# Editing a minibinder against an mRNA interferase

The surface this binder covers, on an mRNA interferase from Actinomycetota, is built mostly of loops, with some strand and helix. It mixes aromatic and aliphatic side chains with several arginines, a glutamate and a histidine. The binder, 70 residues long, meets it mainly with its first two helices and the loop between them.

Target sequence: MIRRGDVVIADLSPVVGHERGGRRPVLVLSAAPYNTWPIGMVIIAPITSTDRGLRHHVAIGKEAGLRGSSFVMPEYVRAISQRRLADRPLGVATPQTLQEVQRWISDFTTDLS

Starting binder: MTEEEFEKLIDKAMKIIREDLGGIGVPPRSLRELAIQAFAYDFGFNEEQTEVFRKRAEELFEEVEEEQKQ

Predicted starting complex, target first:
């Protein structure tokens, strides 16, 4: 079962079987009710190993099953087919990482203060 | 900031976006504004500067999307 906070390798290539093809770690943001719907979708944020020095990128690393220092990119949150996910997660993000990612997404989608 | 400083920051943002999109693909149209706002926030663009940046970013998203259709 796919769970919120799972760190999973996903095929994010837009082109079938070709260039830029490659598996990337992603952070699962959607919760079990969404993930178990028969629509077969999951909401994710991609993870990069490149340090861009951006404040809205959220640090994540070995504690979540990654090989080293990495960064969640909340600005690229999207829904993808669950079929794009590898069978097994690498690990699980901390609640703090999840909260920080959600805070950035919320901040950039609405200002309710 | 000066016009020269602004152009340098736009160029930096465009380079970062292009490199990242290569690994993750272009976001759906309905979600592109999220990336625009995130970078504008991080680079400290005011509203007018964000509008200039948005036009450049939208062109970049379309360019990359077209490249990825091949």
């Amino acid at each position: 079962m796919i769970r919120r906070g799972d760190v999973v390798i996903a095929d994010l290539s837009p082109v079938v079987g070709h260039e830029r093809g490659g598996r990337r770690p992603v952070l699962v943001l959607s919760a079990a009710p969404y993930n178990t719907w028969p629509i077969g979708m999951v909401i994710i944020a991609p993870i990069t190993s490149t340090d861009r020095g951006l404040r809205h990128h959220v640090a994540i690393g070995k504690e979540a099953g990654l090989r080293g220092s990495s960064f969640v990119m909340p600005e690229y949150v999207r829904a993808i087919s669950q079929r794009r996910l590898a069978d097994r997660p690498l690990g699980v993000a901390t609640p703090q990482t999840l909260q920080e990612v959600q805070r950035w997404i919320s901040d950039f989608t609405t200002d309710l203060s | 900031m000066t016009e020269e400083e602004f152009e340098k920051l736009i160029d930096k943002a465009m380079k970062i976006i292009r490199e990242d999109l290569g690994g993750i693909g272009v976001p759906p149209r309905s979600l592109r504004e999220l990336a625009i706002q995130a970078f504008a926030y991080d680079f400290g663009f005011n509203e007018e500067q964000t509008e200039v940046f948005r036009k450049r970013a939208e062109e970049l998203f379309e360019e990359v999307e077209e490249e990825q259709k091949q």

All structures and binding outcomes here are computed, not measured. Each round edits the working design, the best binder so far, and the edits carry forward only if predicted binding improves.

Round 1. D42S shortens an aspartate in the binder's second helix. Asp42 lies against target Leu54, Arg55 and His56, forming a salt bridge with Arg55 and hydrogen bonds to His56 and the Arg55 backbone. Flag on D42S: a predicted affinity gain. Ser42 gives up the salt bridge but keeps those hydrogen bonds and adds one to the His56 backbone, while the backbone of binder Ala38 also bonds to His56. A smaller polar group probably fits this target loop more closely. D42S enters the working design.

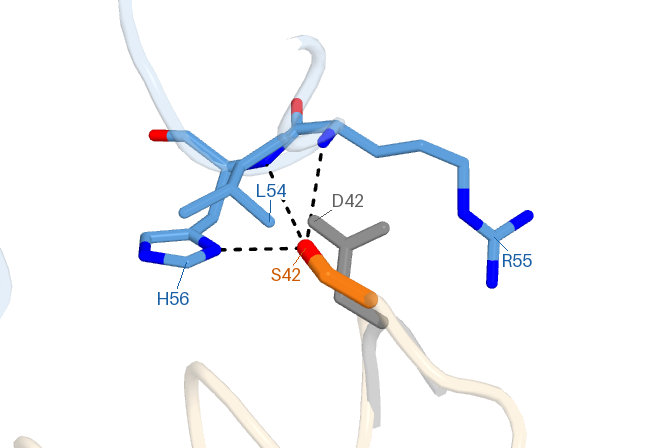
D42S, with the old side chain in gray, the new one in orange, and target Leu54, Arg55 and His56 in blue. In every panel, a dashed line is a polar contact in that particular model; the text counts only contacts that most of the models share.

Round 2. G23P replaces a glycine in the binder's first helix that only grazes target Leu12, Gly21, Gly22 and Arg24. Applied to this binder, G23P is predicted to be neutral for binding the target. The proline ring rests on Arg24, but that contact seems to add little, and Gly23 stays.

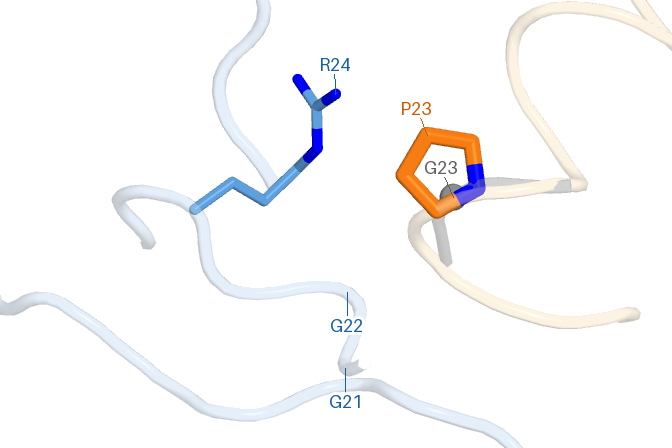
G23P beside target Gly21, Gly22 and Arg24.

Round 3. Q68F puts an aromatic ring in the binder's third helix, where Gln68 touches target Pro14. With Q68F, the binder is expected to bind about as tightly. Phe68 meets the same proline and finds no other partner, which may be why the extra hydrophobic surface goes unrewarded. The edit is dropped.

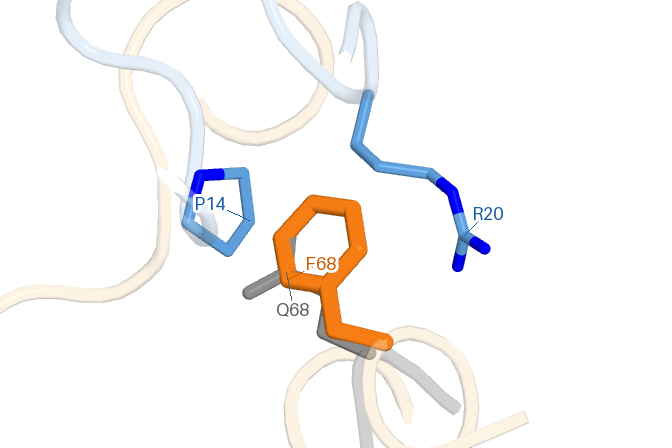
Q68F with target Pro14 and Arg20.

Round 4. S42Y exchanges the binder's serine, which touches target Leu54 and hydrogen-bonds to Arg55 and His56, for tyrosine. S42Y is predicted to weaken binding greatly. The variant cannot be placed reliably on the target, so its contacts are unknown. Tyrosine retains a hydroxyl but carries it beyond a large ring, probably too far out to make serine's bonds. Ser42 stays.

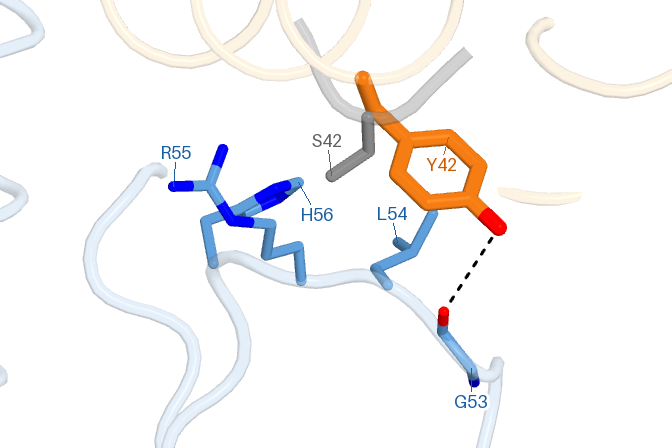
S42Y with target Gly53, Leu54, Arg55 and His56.

Round 5. P27L alters the loop between the binder's first two helices, where Pro27 rests against target Tyr76. The P27L variant is predicted to lose much of its affinity. Leu27 still reaches Tyr76, though binder Ile24 loses touch with target Met73. That small change hardly explains so large a drop; one possibility is that proline's restricted backbone holds the loop in shape. Pro27 is retained.

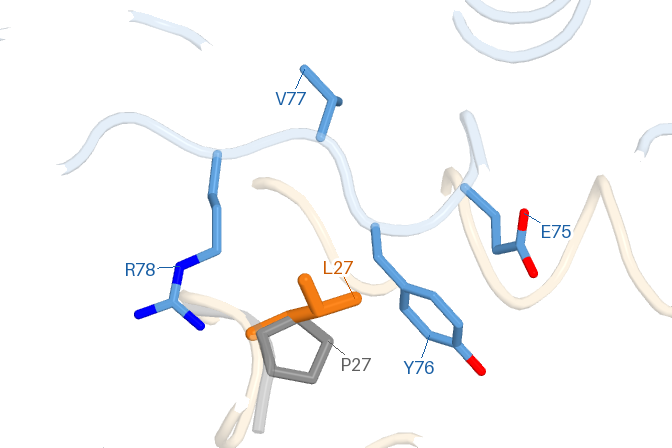
P27L near target Glu75, Tyr76, Val77 and Arg78.

Round 6. F39L, Y41E and S42L arrive together in the binder's second helix. Phe39 touches target Leu54 and Glu75; Tyr41 lies against target Arg55 and Trp104, its backbone bonded to Arg55; and Ser42 bonds to target Arg55 and His56. Flagging this trio: predicted to be far looser than the working design. The binder shifts on the target. Both new leucines touch Leu54, and Glu41 pairs with Arg55, but serine's hydrogen bonds vanish, as does the salt bridge from binder Glu19 to target Arg52. Losing the serine is a plausible cause, though this round cannot separate the edits. None is kept.

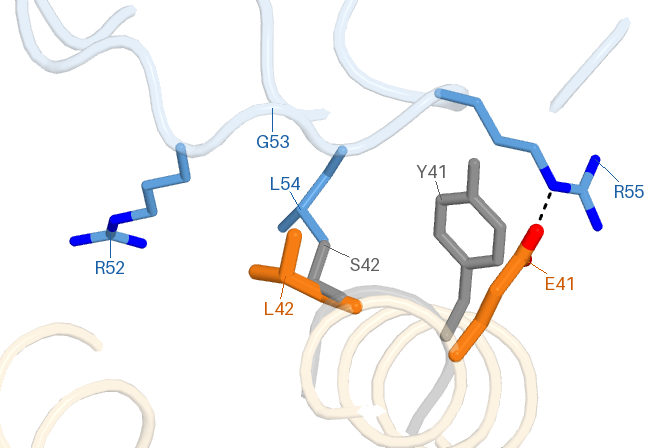
S42L and Y41E near target Arg52, Gly53, Leu54 and Arg55, with the old binder laid onto the new pose.

Round 7. F39I, Y41R and F43L replace three aromatic binder residues. Phe39 and Phe43 share target Leu54, Phe39 also meets target Glu75, and Tyr41 contacts target Arg55 and Trp104. Flag on this set: a possible no-op for predicted affinity. Ile39 makes only glancing contact, Leu43 keeps Leu54, and Arg41 turns to target Leu112 and hydrogen-bonds to the backbone of target Asp107. New contacts may offset lost ones, or the rings may contribute little. The working design is unchanged.

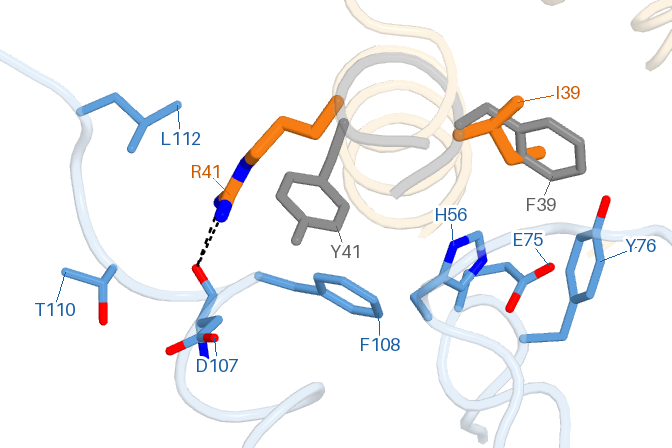
Y41R and F39I among target residues including His56, Glu75, Asp107 and Leu112.

Round 8. Q70N shortens the binder's last residue, which has no lasting contact with the target. The edit is predicted to be neutral for binding. Asn70 finds no stable partner either, so trading one amide for another here probably leaves the interface alone. Gln70 remains.

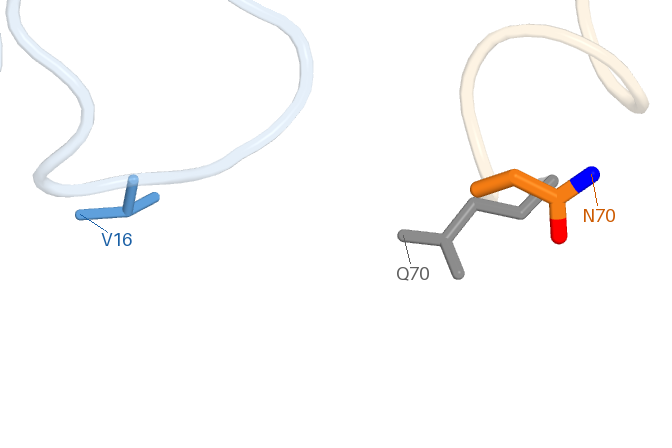
Q70N with target Val16.

Round 9. S42V puts a branched, nonpolar side chain in place of the binder serine that bonds to target Arg55 and His56. With S42V, the binder is expected to bind much less tightly. Val42 touches both residues but hydrogen-bonds to neither, and binder Ala38 loses its hold on His56. Even a modest hydrophobic group appears to be a poor substitute for the hydroxyl. The edit is discarded.

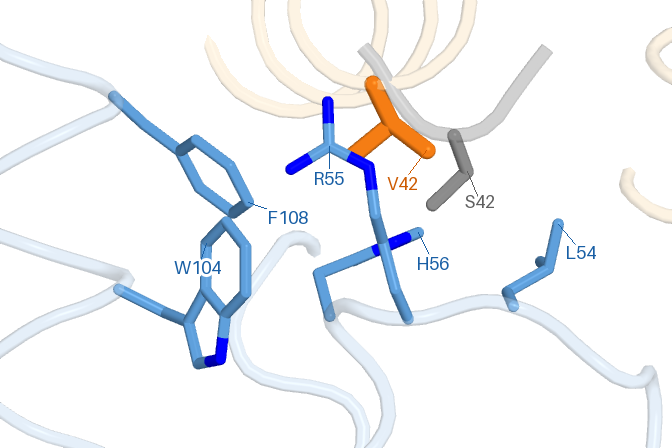
S42V with target Leu54, Arg55, His56, Trp104 and Phe108.

Round 10. G25D adds a negative charge to the binder's loop, where Gly25 brushes target Leu12 and Arg78. G25D has essentially no effect on computed binding. Asp25 forms a salt bridge with Arg78 and touches target Pro14, but binder Ile24 loses its backbone hydrogen bond to Arg78 and its contact with target Met73. The gains and losses plausibly cancel, and Gly25 stays.

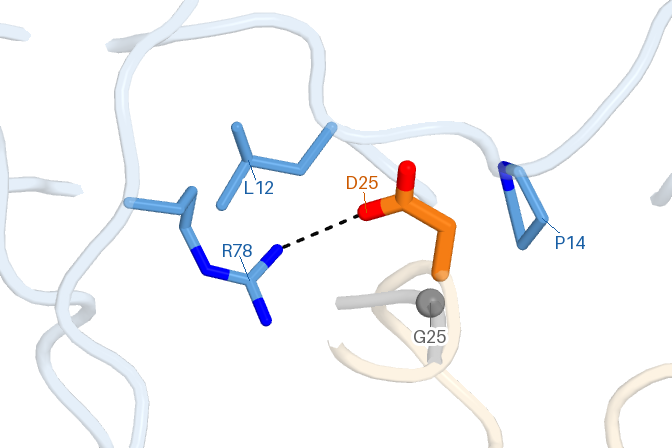
G25D beside target Leu12, Pro14 and Arg78.

Round 11. E33M removes a charge from the binder's second helix, at a position with no consistent target contact. The E33M variant is predicted to keep its affinity. Met33 does not engage the target either, and a hydrophobic side chain presumably offers little without a surface to cover. The edit is not carried forward.

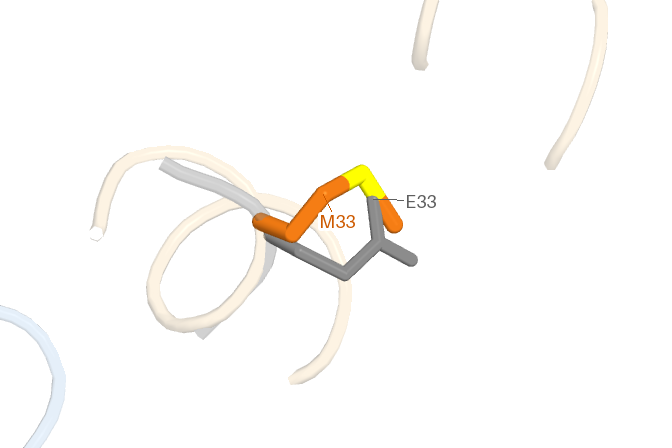
E33M, with no target residue near enough to draw.

Round 12. S42L now comes alone, replacing the binder serine that touches target Leu54 and bonds to Arg55 and His56. Flagging S42L: expected to be far looser than the working design. No dependable model of the complex emerges. Leucine is bulkier than serine and lacks its hydroxyl, and either could matter. This edit could by itself account for the loss in round 6, though that does not clear its companions. Ser42 stays.

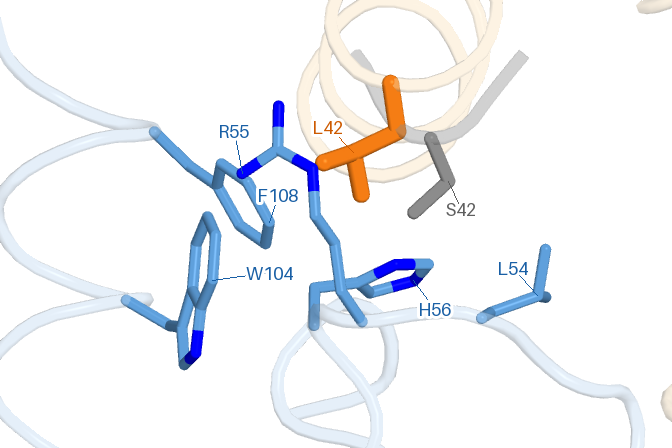
S42L with target Leu54, Arg55, His56, Trp104 and Phe108.

Round 13. I16R, L34A and F39I span the binder's first two helices. Ile16 touches target Arg52, Leu34 meets target Phe108 and Thr109, and Phe39 meets target Leu54 and Glu75. Flag on these three: a large predicted affinity loss. The variant's placement is too uncertain to read contacts from. Arg16 might repel Arg52, and Ala34 might leave a gap beside Phe108. F39I was tolerated with different partners in round 7, but no single edit can be blamed here. All are dropped.

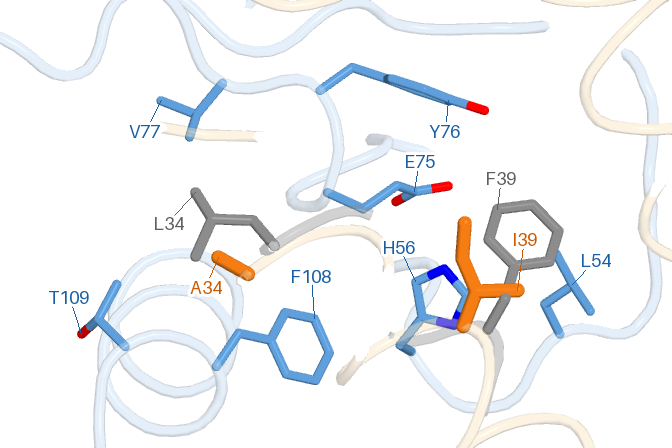
L34A and F39I laid onto the earlier design's pose, near target Leu54, Glu75, Phe108 and Thr109.

Round 14. Q37K changes a glutamine in the binder's second helix that scarcely reaches target Leu112. Applied to this binder, Q37K is predicted to be beneficial for binding the target. Lys37 lies against target Phe108. No salt bridge appears, so the benefit may come from lysine's long hydrocarbon stem covering the aromatic ring. Q37K joins D42S in the working design.

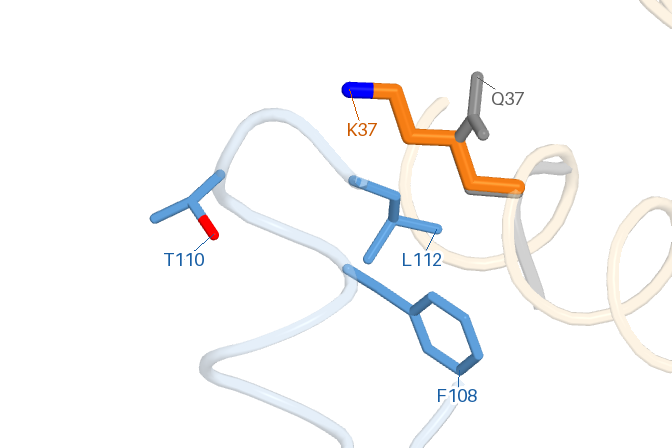
Q37K beside target Phe108, Thr110 and Leu112.

Round 15. G23A, A35S and S42G are made together. In the working design, the Gly23 backbone bonds to target Arg24, Ala35 sits against target Glu75 and Tyr76, and Ser42 bonds to target Arg55 and His56. With these edits, the binder is expected to bind much less tightly. Ala23 and Gly42 only skim the target, while Ser35 bonds to the Glu75 backbone. Binder Glu19 loses its salt bridge to target Arg52, and binder Leu21 and Leu34 part from target Tyr76 and Phe108, respectively. The missing hydroxyl at position 42 would fit earlier rounds, but the other edits may share responsibility. None is kept.

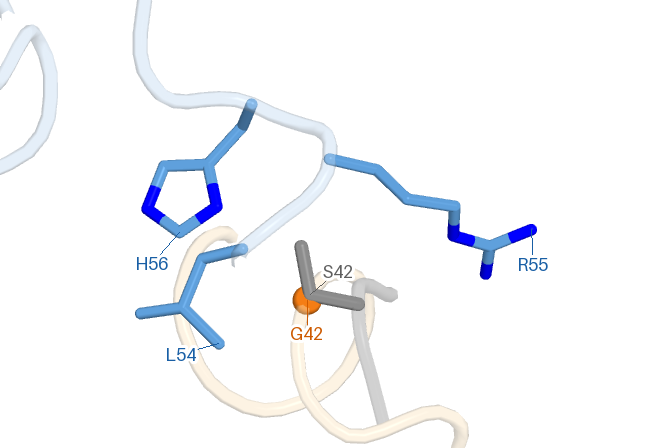
S42G with target Leu54, Arg55 and His56.

Round 16. K12R, L34I and A35P again involve the binder's first two helices. Lys12 has no regular target partner, Leu34 touches target Glu75, Phe108 and Thr109, and Ala35 touches target Glu75 and Tyr76. The combination improves predicted binding. Arg12 only grazes target Arg52, Ile34 and Pro35 keep their predecessors' partners, and binder Ala38 gains Glu75 while binder Tyr41 loses Phe108. These contacts do not clearly explain the gain. A snugger fit or stiffer backbone is possible, but no edit can be credited alone. All three are kept.

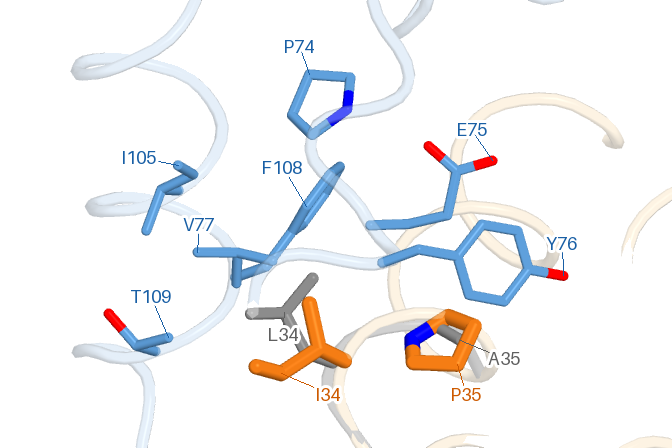
L34I and A35P among target residues including Glu75, Tyr76, Phe108 and Thr109.

The best design overall comes from round 16. It carries K12R, L34I, A35P, Q37K and D42S, has a confidently modelled interface, and is predicted to bind far better than the starting binder.

Final binder: MTEEEFEKLIDRAMKIIREDLGGIGVPPRSLREIPIKAFAYSFGFNEEQTEVFRKRAEELFEEVEEEQKQ

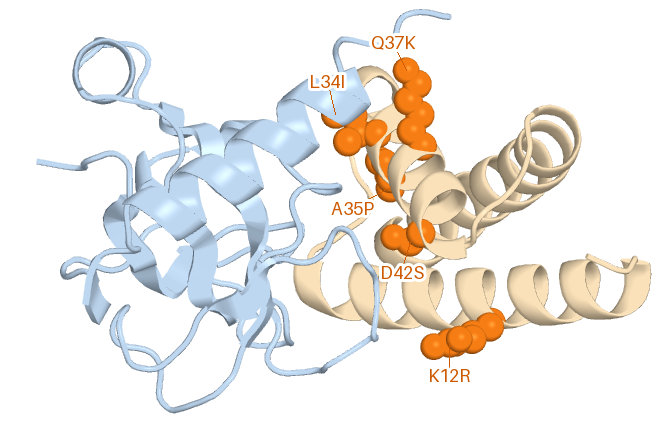
The final complex, with the target in pale blue, the binder in pale orange, and side chains that differ from the start as orange spheres.

The predictions most clearly favor a small hydrogen-bonding side chain at binder position 42. Serine there engages the backbone of target Arg55 and His56 as well as the histidine side chain. Aspartate serves less well despite its salt bridge, and valine, leucine and tyrosine fare far worse. Glycine also fares badly, though it appears only alongside other edits.

Along the rest of the second helix, the favored design sets compact nonpolar residues, Ile34, Pro35 and Ala38, against the target patch formed by Glu75, Tyr76 and Phe108, with the longer Lys37 also reaching Phe108. Binder Phe39, Tyr41 and Phe43 cover target Leu54, Arg55 and Trp104, although one joint replacement of their rings is tolerated.

In the first helix and loop, the binder's acidic Glu19 and Asp20 pair with target Arg52, and Ile16 rests against it. Binder Leu21, Ile24 and Pro27 gather on target Tyr76, with Ile24 also touching target Leu12, Pro46 and Met73. Of these binder positions, only 27 is edited alone, and proline is strongly preferred to leucine.

The edits made singly at binder positions 23, 25, 33, 68 and 70 bring little change. The predictions favor keeping Ser42, Pro27 and Lys37 with the nonpolar contacts around them, and avoiding bulky or nonpolar side chains at position 42 and the combination of I16R, L34A and F39I.